Engineer: How does a small helical binder grip a surface where exposed hydrophobic side chains lie among charges of both signs? It has to cover the greasy parts without burying a charge that has no partner. The target is an aldehyde-activating protein from Lysobacter, possibly just one domain of it.

The target sequence is MALQPLTGSCHCQRLQLTLHGSLQPAESSPRACDCSFCQAHAAAWVSDPDGELVVTASDADALGRYRQGSESAEFLLCRHCGMLLAVVFATDEGMRGAVNVRCLANAGEFAPEQTVSPQQLAPEVRRERWRSLWTPVRIEVRS

The starting binder, with 76 residues, is GSSDEEEVEAYFRYFDQERRETAGNPRYAKRYAKLIMRILERLMKKYPDNGKVMKMLRYYYRRAEKAYAEAEAAAQ

The predicted pose of the binder on its target:
């Protein structure tokens, strides 16, 4: 049986994302981080550690990046419409990340979200958690 | 000391709470259990001479092993 990817975008469509893998929305509770940044965006995160996340930007100017500190993961936002699409983290084996469920076309199909507080973890433990649970990421800038 | 015991308890509570959010997906549950085992192995190296902490860590490690085996069986 072929698995269909999950797709989404920012509001203006300049950033698009495709999450390949076997994640089933109805069986997945998005992780709503309770840090102030994620709360301000009403963000909730999903990932598939055995999948692949492709983030496509229509041009280099469309892709915004924000990191709260040098040991923090990096948020990917649309610089034109302001939507928060993804969070990423570089490892020695490549980039990994999670998708903001709010940007997915089928966001309403997901199980109820659950609050998480990953900021309570020491930085090295947070990085281990990201390495274990997040999705391999590829970022493509068109033209 | 007692602050070391509190640290170990806090990590376990955090991971146990987050693990429950993925209980319906055996693949993710297996990965959470493996992550917990890795964290506990590191803590065992951090507190090798603290008998109380080591006893707690071994207890939690056995629980994580059981959770891993259950998730693995469910994923088959």
């Amino acid at each position: 049986m072929a698995l269909q990817p999950l797709t989404g975008s920012c509001h203006c469509q300049r950033l698009q994302l495709t999450l390949h893998g076997s994640l089933q929305p109805a069986e997945s509770s998005p992780r709503a981080c309770d840090c102030s940044f994620c709360q301000a965006h009403a963000a909730a995160w999903v990932s598939d550690p055995d999948g692949e996340l492709v983030v496509t930007a229509s041009d280099a100017d469309a892709l915004g990046r924000y990191r709260q500190g040098s040991e923090s993961a990096e948020f990917l936002l649309c610089r034109h419409c302001g939507m928060l699409l993804a969070v990423v983290f570089a490892t020695d084996e490549g980039m990994r990340g999670a998708v903001n469920v709010r940007c997915l076309a089928n966001a309403g199909e997901f199980a109820p979200e659950q609050t998480v507080s990953p900021q309570q973890l020491a930085p090295e433990v947070r990085r281990e958690r990201w390495r274990s649970l997040w999705t391999p990421v590829r970022i493509e800038v068109r033209s | 000391g007692s602050s070391d015991e509190e640290e170990v308890e806090a990590y376990f509570r955090y991971f146990d709470q987050e693990r429950r959010e993925t209980a319906g997906n055996p693949r993710y549950a297996k990965r959470y259990a493996k992550l917990i085992m890795r964290i506990l192995e590191r803590l065992m190296k951090k507190y090798p001479d603290n008998g109380k902490v080591m006893k707690m860590l071994r207890y939690y490690y056995r629980r994580a092993e059981k959770a891993y085996a259950e998730a693995e069986a469910a994923a088959q």

Analyst: Every structure and outcome here is a computational prediction, and none comes from an assay. The binder meets the target with two helices. The first runs past the target's Gln114 to Val125 and reaches Arg129. The second faces the target's Asp48 to Asp50 loop and its helix spanning Glu128 to Leu133.

Engineer: Is the binder's Tyr14Phe mutant going to bind the target worse?

Analyst: No, it is predicted to bind about equally, so the starting design remains the current lead. Both rings, on the first helix, rest against the target's Ser117, Pro118 and Leu121. The hydroxyl appears dispensable in this design.

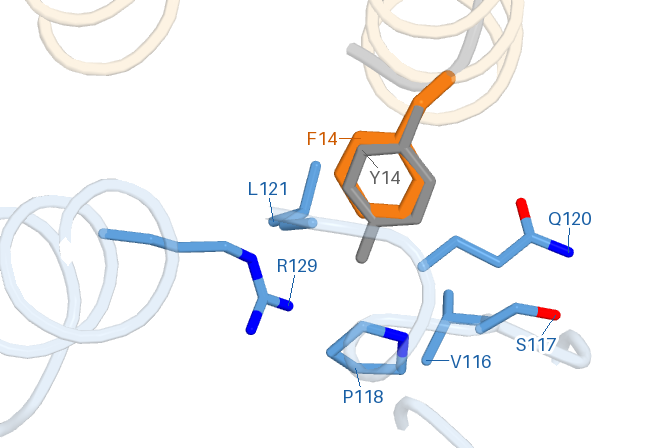
Tyr14Phe near the target's Ser117, Pro118 and Leu121, with the old side chain gray, the new one orange and target residues blue. Each close-up shows one of several predicted models, with close polar atoms joined by dashes; only those that persist from model to model count as bonds in the text.

Engineer: If Arg42Gln were adopted, would it be worth keeping?

Analyst: Not especially; predicted binding barely changes, and arginine stays. On the second helix, Arg42 forms a salt bridge with the target's Glu128, while glutamine finds no lasting partner. The bridge seems to be worth little, as is common when water competes for the charges.

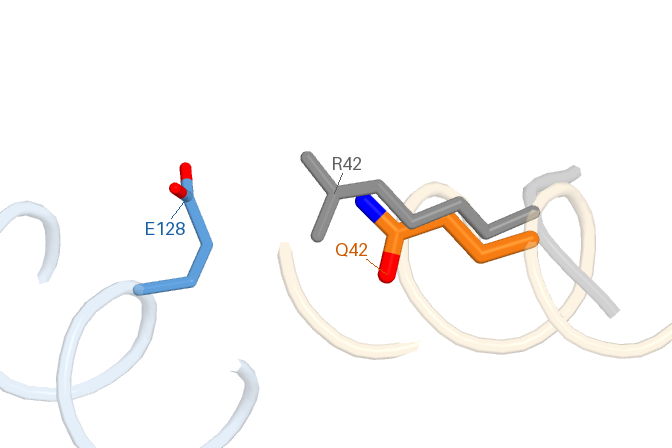
Arg42Gln beside the target's Glu128.

Engineer: I need a binder at least as good as the current lead. Does Glu18Arg clear that bar?

Analyst: No, it is predicted to fall short. Glu18, on the first helix, lies against the target's Val116 and pairs with Arg129. The mutant has no reliable placement on the target, so its contacts are unknown. The likely cause is that an attractive charge pair becomes a repulsive one.

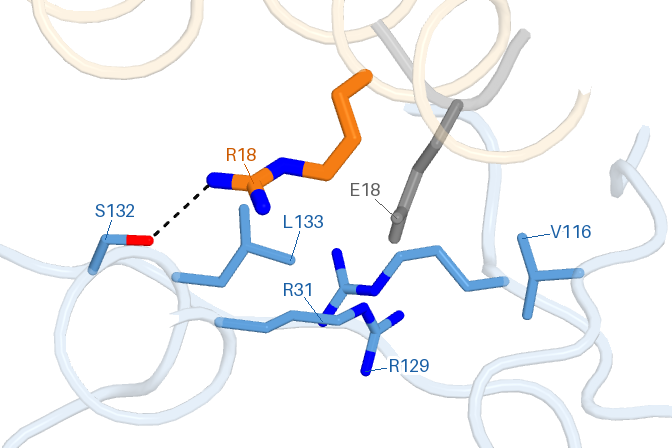
Glu18Arg near the target's Arg31, Val116 and Arg129.

Engineer: Give me a call on Thr22Tyr: keep, cut, or indifferent?

Analyst: Keep; predicted binding improves, and this becomes the current lead. Thr22, on the first helix, makes no persistent contact, whereas tyrosine reaches the target's Arg31. An aromatic ring can lie favorably against an arginine, which may contribute to the gain.

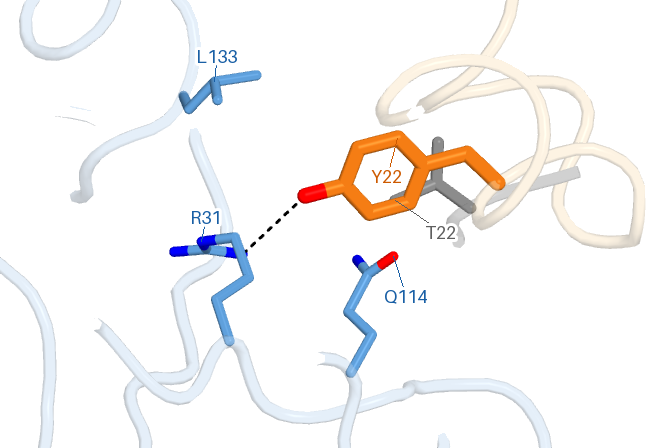
Thr22Tyr near the target's Arg31, Gln114 and Leu133.

Engineer: With Tyr22 in place, is Glu18Arg going to bind worse?

Analyst: Yes, the prediction is again worse, and the complex is again uncertain. Glu18 still touches the target's Val116 and bridges to Arg129 in the current lead, and the added tyrosine apparently cannot make up for reversing that charge.

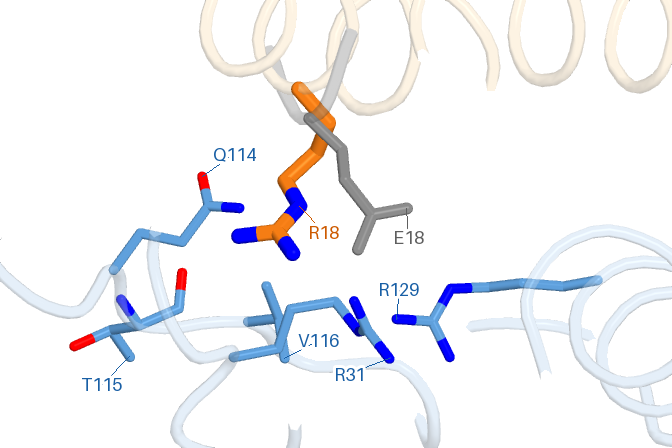
Glu18Arg, laid onto the earlier design's pose, near the target's Val116 and Arg129.

Engineer: Would Arg20Gly be worth adopting?

Analyst: Not especially; modelled binding is about level, so it is not carried forward. Neither residue at this first-helix position has a steady hold on the target. Glycine tends to loosen helices, but no cost shows here.

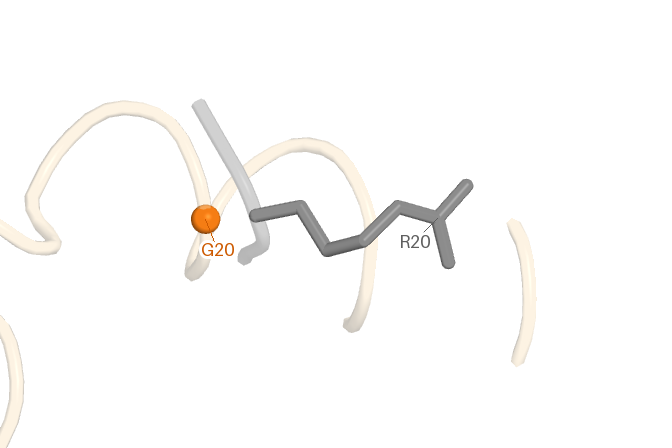
Arg20Gly, with no target residue close enough to be drawn.

Engineer: Does Tyr32Trp at least match the current lead?

Analyst: No, its predicted binding falls short. Tyr32, on the second helix, leans on the target's Leu133, and with tryptophan the binder cannot be placed with confidence. The larger ring may not fit the space, so more hydrophobic surface is not automatically a benefit.

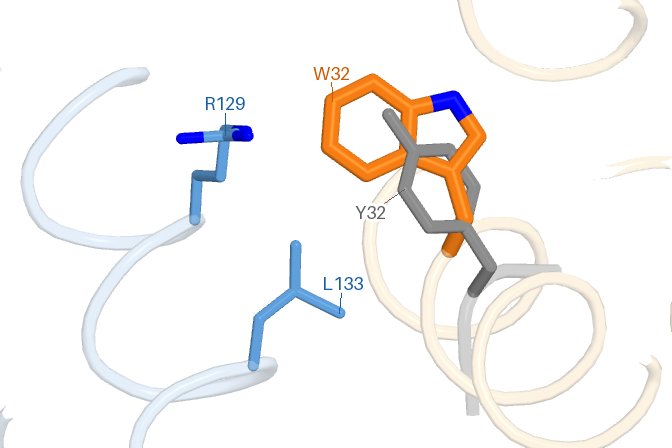
Tyr32Trp beside the target's Arg129 and Leu133.

Engineer: What is your call on Glu18Lys?

Analyst: Cut; predicted binding worsens sharply. No dependable arrangement replaces the one in which Glu18 meets the target's Val116 and Arg129. Lysine, like arginine, would bring a positive charge toward Arg129, which suggests a problem with charge more than with one particular shape.

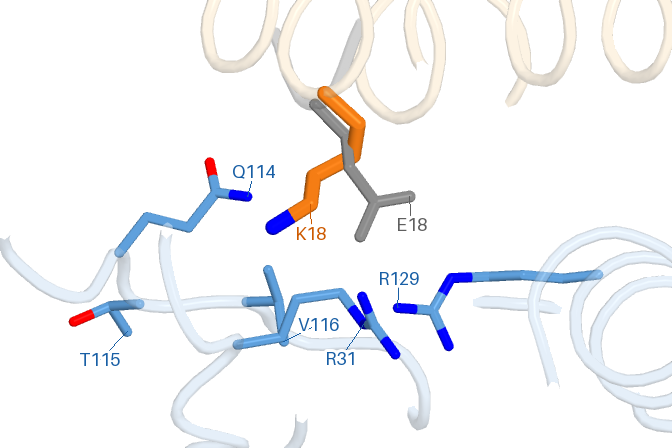
Glu18Lys, laid onto the earlier design's pose, near the target's Arg31, Val116 and Arg129.

Engineer: Is Leu35Ile going to bind worse?

Analyst: Yes, it is predicted to be worse. Leu35, on the second helix, nestles against the target's Glu128, Arg129 and Ser132, while the mutant's position is unresolved. Isoleucine is the same size but branches next to the backbone, which may spoil the fit and suits a helix less well.

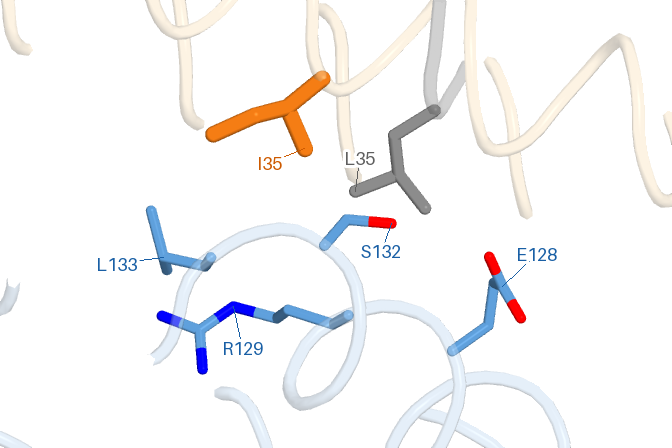
Leu35Ile facing the target's Glu128, Arg129, Ser132 and Leu133.

Engineer: If Tyr22Phe were adopted, would it pay?

Analyst: Not especially; computed binding hardly moves, and tyrosine stays. Phenylalanine only grazes the target's Arg31, where tyrosine makes fuller contact. Elsewhere, the binder's Tyr11 gains a hydrogen bond to the backbone of the target's Ala122. The hydroxyl at position 22 looks optional, and close contact with Arg31 may not be the whole reason a ring helps.

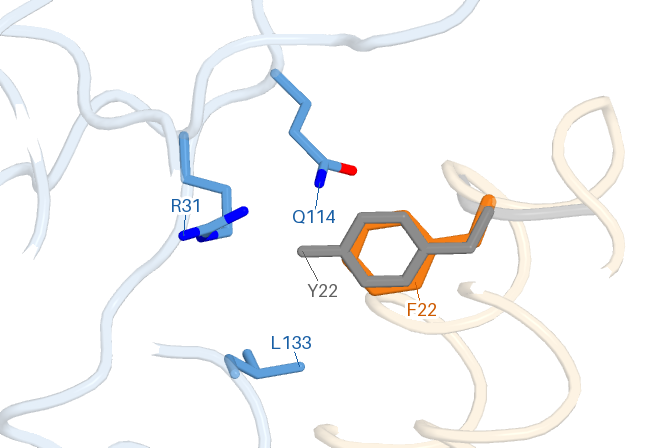
Tyr22Phe near the target's Arg31, Gln114 and Leu133.

Engineer: Does Glu18Trp meet the bar set by the current lead?

Analyst: No, it falls short in the prediction and yields no trustworthy complex. Tryptophan could in principle cover the target's Val116, but it cannot form glutamate's salt bridge with Arg129. Avoiding a positive charge is evidently not enough, though bulk may also count against it.

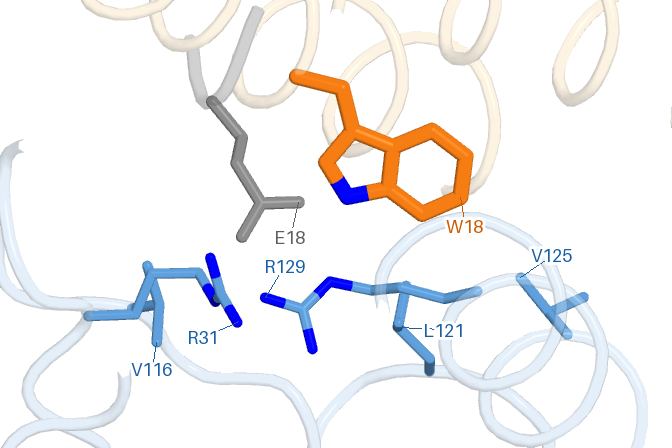
Glu18Trp near the target's Val116, Leu121, Val125 and Arg129.

Engineer: Keep, cut, or indifferent on Arg27Glu?

Analyst: Cut; modelled binding worsens. Arg27, on the second helix, hydrogen-bonds to the target's Ser22 and forms a salt bridge with Asp48. The mutant's placement is in doubt, but glutamate would face an acidic loop that also carries Asp50, so repulsion is a plausible cause.

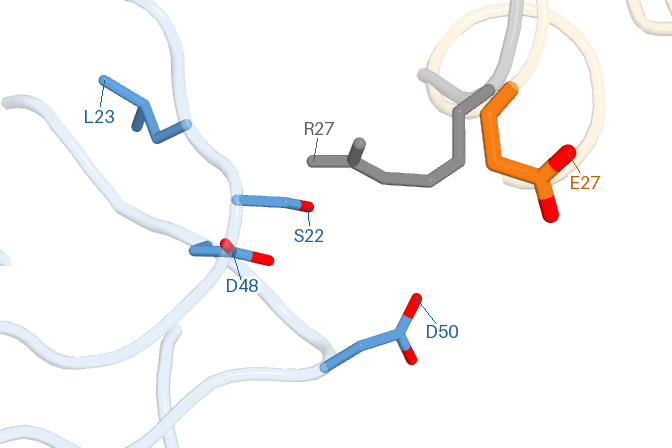
Arg27Glu, laid onto the earlier design's pose, near the target's Ser22, Asp48 and Asp50.

Engineer: Is Ile39Glu going to bind worse?

Analyst: Yes, it is expected to be worse, with no convincing bound arrangement. In the current lead, Ile39 on the second helix sits against the target's Glu128. The substitution probably both removes hydrophobic contact and sets one carboxylate beside another.

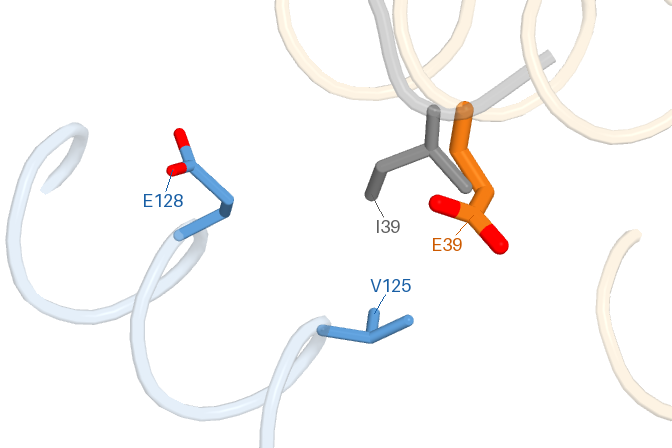
Ile39Glu beside the target's Val125 and Glu128.

Engineer: Would Tyr11Arg be worth keeping?

Analyst: No, predicted binding declines steeply. Tyr11, on the first helix, covers the target's Leu121 and Val125, and the arginine mutant does not settle reliably. A flexible, charged side chain is presumably a poor replacement for a ring on this nonpolar patch.

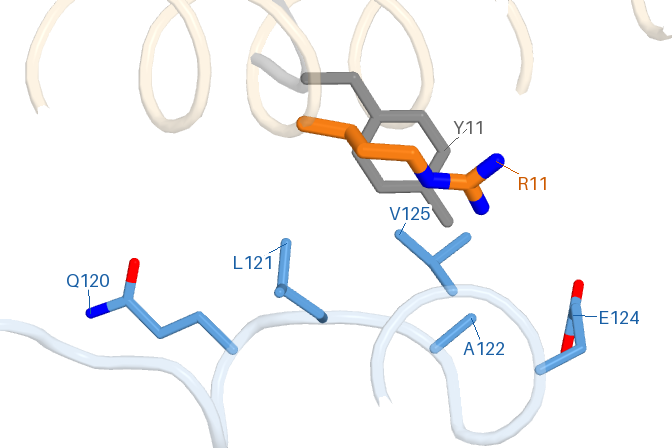
Tyr11Arg near the target's Leu121, Ala122, Glu124 and Val125.

Engineer: I still need to equal the current lead. Does Glu21Val clear that bar?

Analyst: Yes, it is predicted to surpass it by a wide margin, and it becomes the current lead. Glu21, on the first helix, touches the target's Gln114, and valine touches Ser29 as well.

Other contacts shift too. The binder's Tyr14 gains a hydrogen bond to the target's Arg129, and its Gln17 meets the target's Val116 and hydrogen-bonds to the Thr115 backbone. The binder's Phe15 leaves the target's Leu121 and Val125, and its Arg38 loses a hydrogen bond to the target's Ser132. Removing a charge with no salt-bridge partner may let the helix sit more favorably, so the gain need not be purely local.

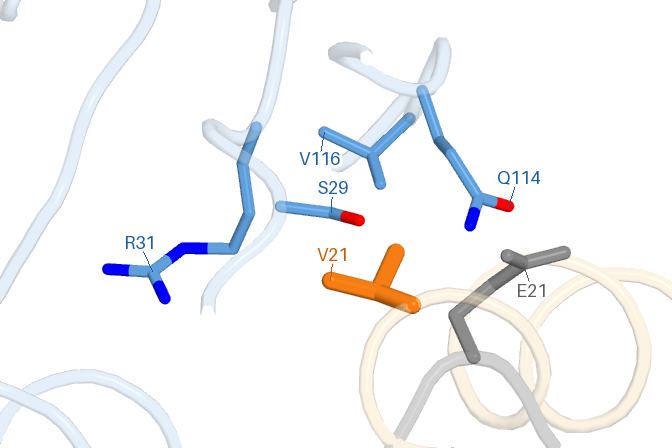
Glu21Val near the target's Ser29, Arg31, Gln114 and Val116.

Engineer: Give me a call on Glu18Met.

Analyst: Cut; predicted binding is far worse. Methionine keeps contact with the target's Val116 and reaches its Arg31, but gives up the packing and salt bridge with Arg129.

Elsewhere, the binder's Tyr14 settles against Arg129, its Tyr11 hydrogen-bonds to the target's Ala122 backbone, and its Tyr28 switches its hydrogen bond from the target's Ser47 backbone to Asp48. The binder's Gln17 loses its bond to Thr115, and its Val21 leaves Ser29. Arginine, lysine, tryptophan and methionine all lack the carboxylate, the simplest explanation for their shared decline.

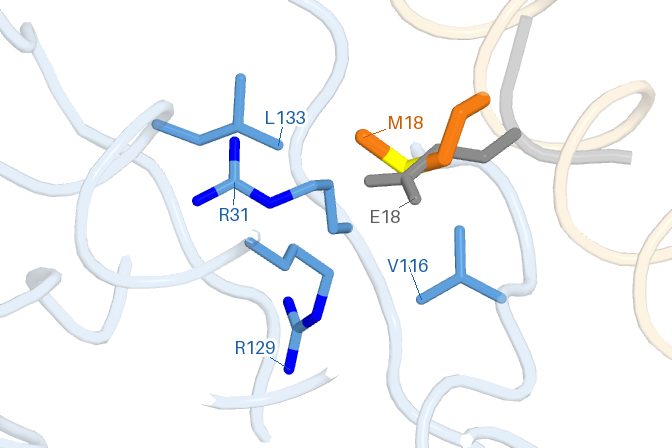
Glu18Met near the target's Arg31, Val116 and Arg129.

Engineer: Is Tyr28Met going to bind worse?

Analyst: No, it is predicted to bind better, and it becomes the current lead. Tyr28, on the second helix, rests on the target's Pro49 and hydrogen-bonds to the Ser47 backbone. Methionine keeps only the Pro49 contact. Its flexibility might ease the fit, but the contacts do not explain the gain.

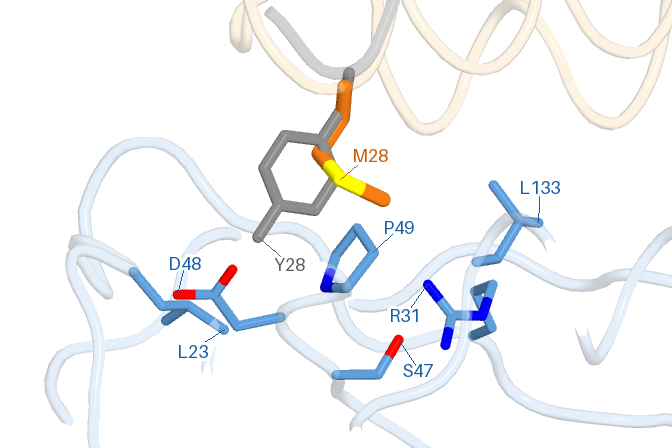
Tyr28Met near the target's Ser47, Asp48 and Pro49.

Engineer: Which design comes out best overall?

Analyst: Glu21Val+Thr22Tyr+Tyr28Met, which has a confidently modelled interface and is predicted to bind far better than the start.

Its sequence is GSSDEEEVEAYFRYFDQERRVYAGNPRMAKRYAKLIMRILERLMKKYPDNGKVMKMLRYYYRRAEKAYAEAEAAAQ

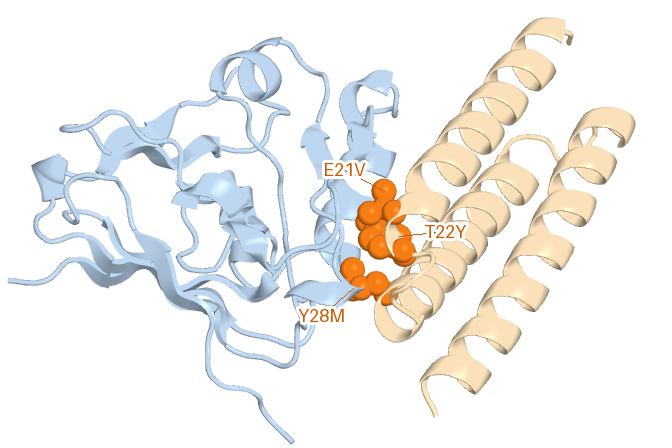
The whole final complex, with the target pale blue, the binder pale orange and the side chains that differ from the start as orange spheres.

Engineer: What does this target want from a binder?

Analyst: On the first helix, the predictions favor rings at binder positions 11 and 14 over the target's Pro118, Leu121 and Val125, and glutamate at 18 paired with its Arg129. They favor valine over glutamate at 21, by the target's Ser29, and a ring at 22, near its Arg31.

On the second helix, they favor arginine at 27 facing the target's Asp48 and Asp50, methionine at 28 on Pro49, and tyrosine at 32 on Leu133. Leucine at 35 and isoleucine at 39 suit the target's helix from Val125 to Ser132. The side chains at 20 and 42 appear to matter less.

The predictions argue against replacing Glu18, putting acids at 27 or 39, bringing arginine to 11, enlarging the ring at 32, or trading leucine for isoleucine at 35.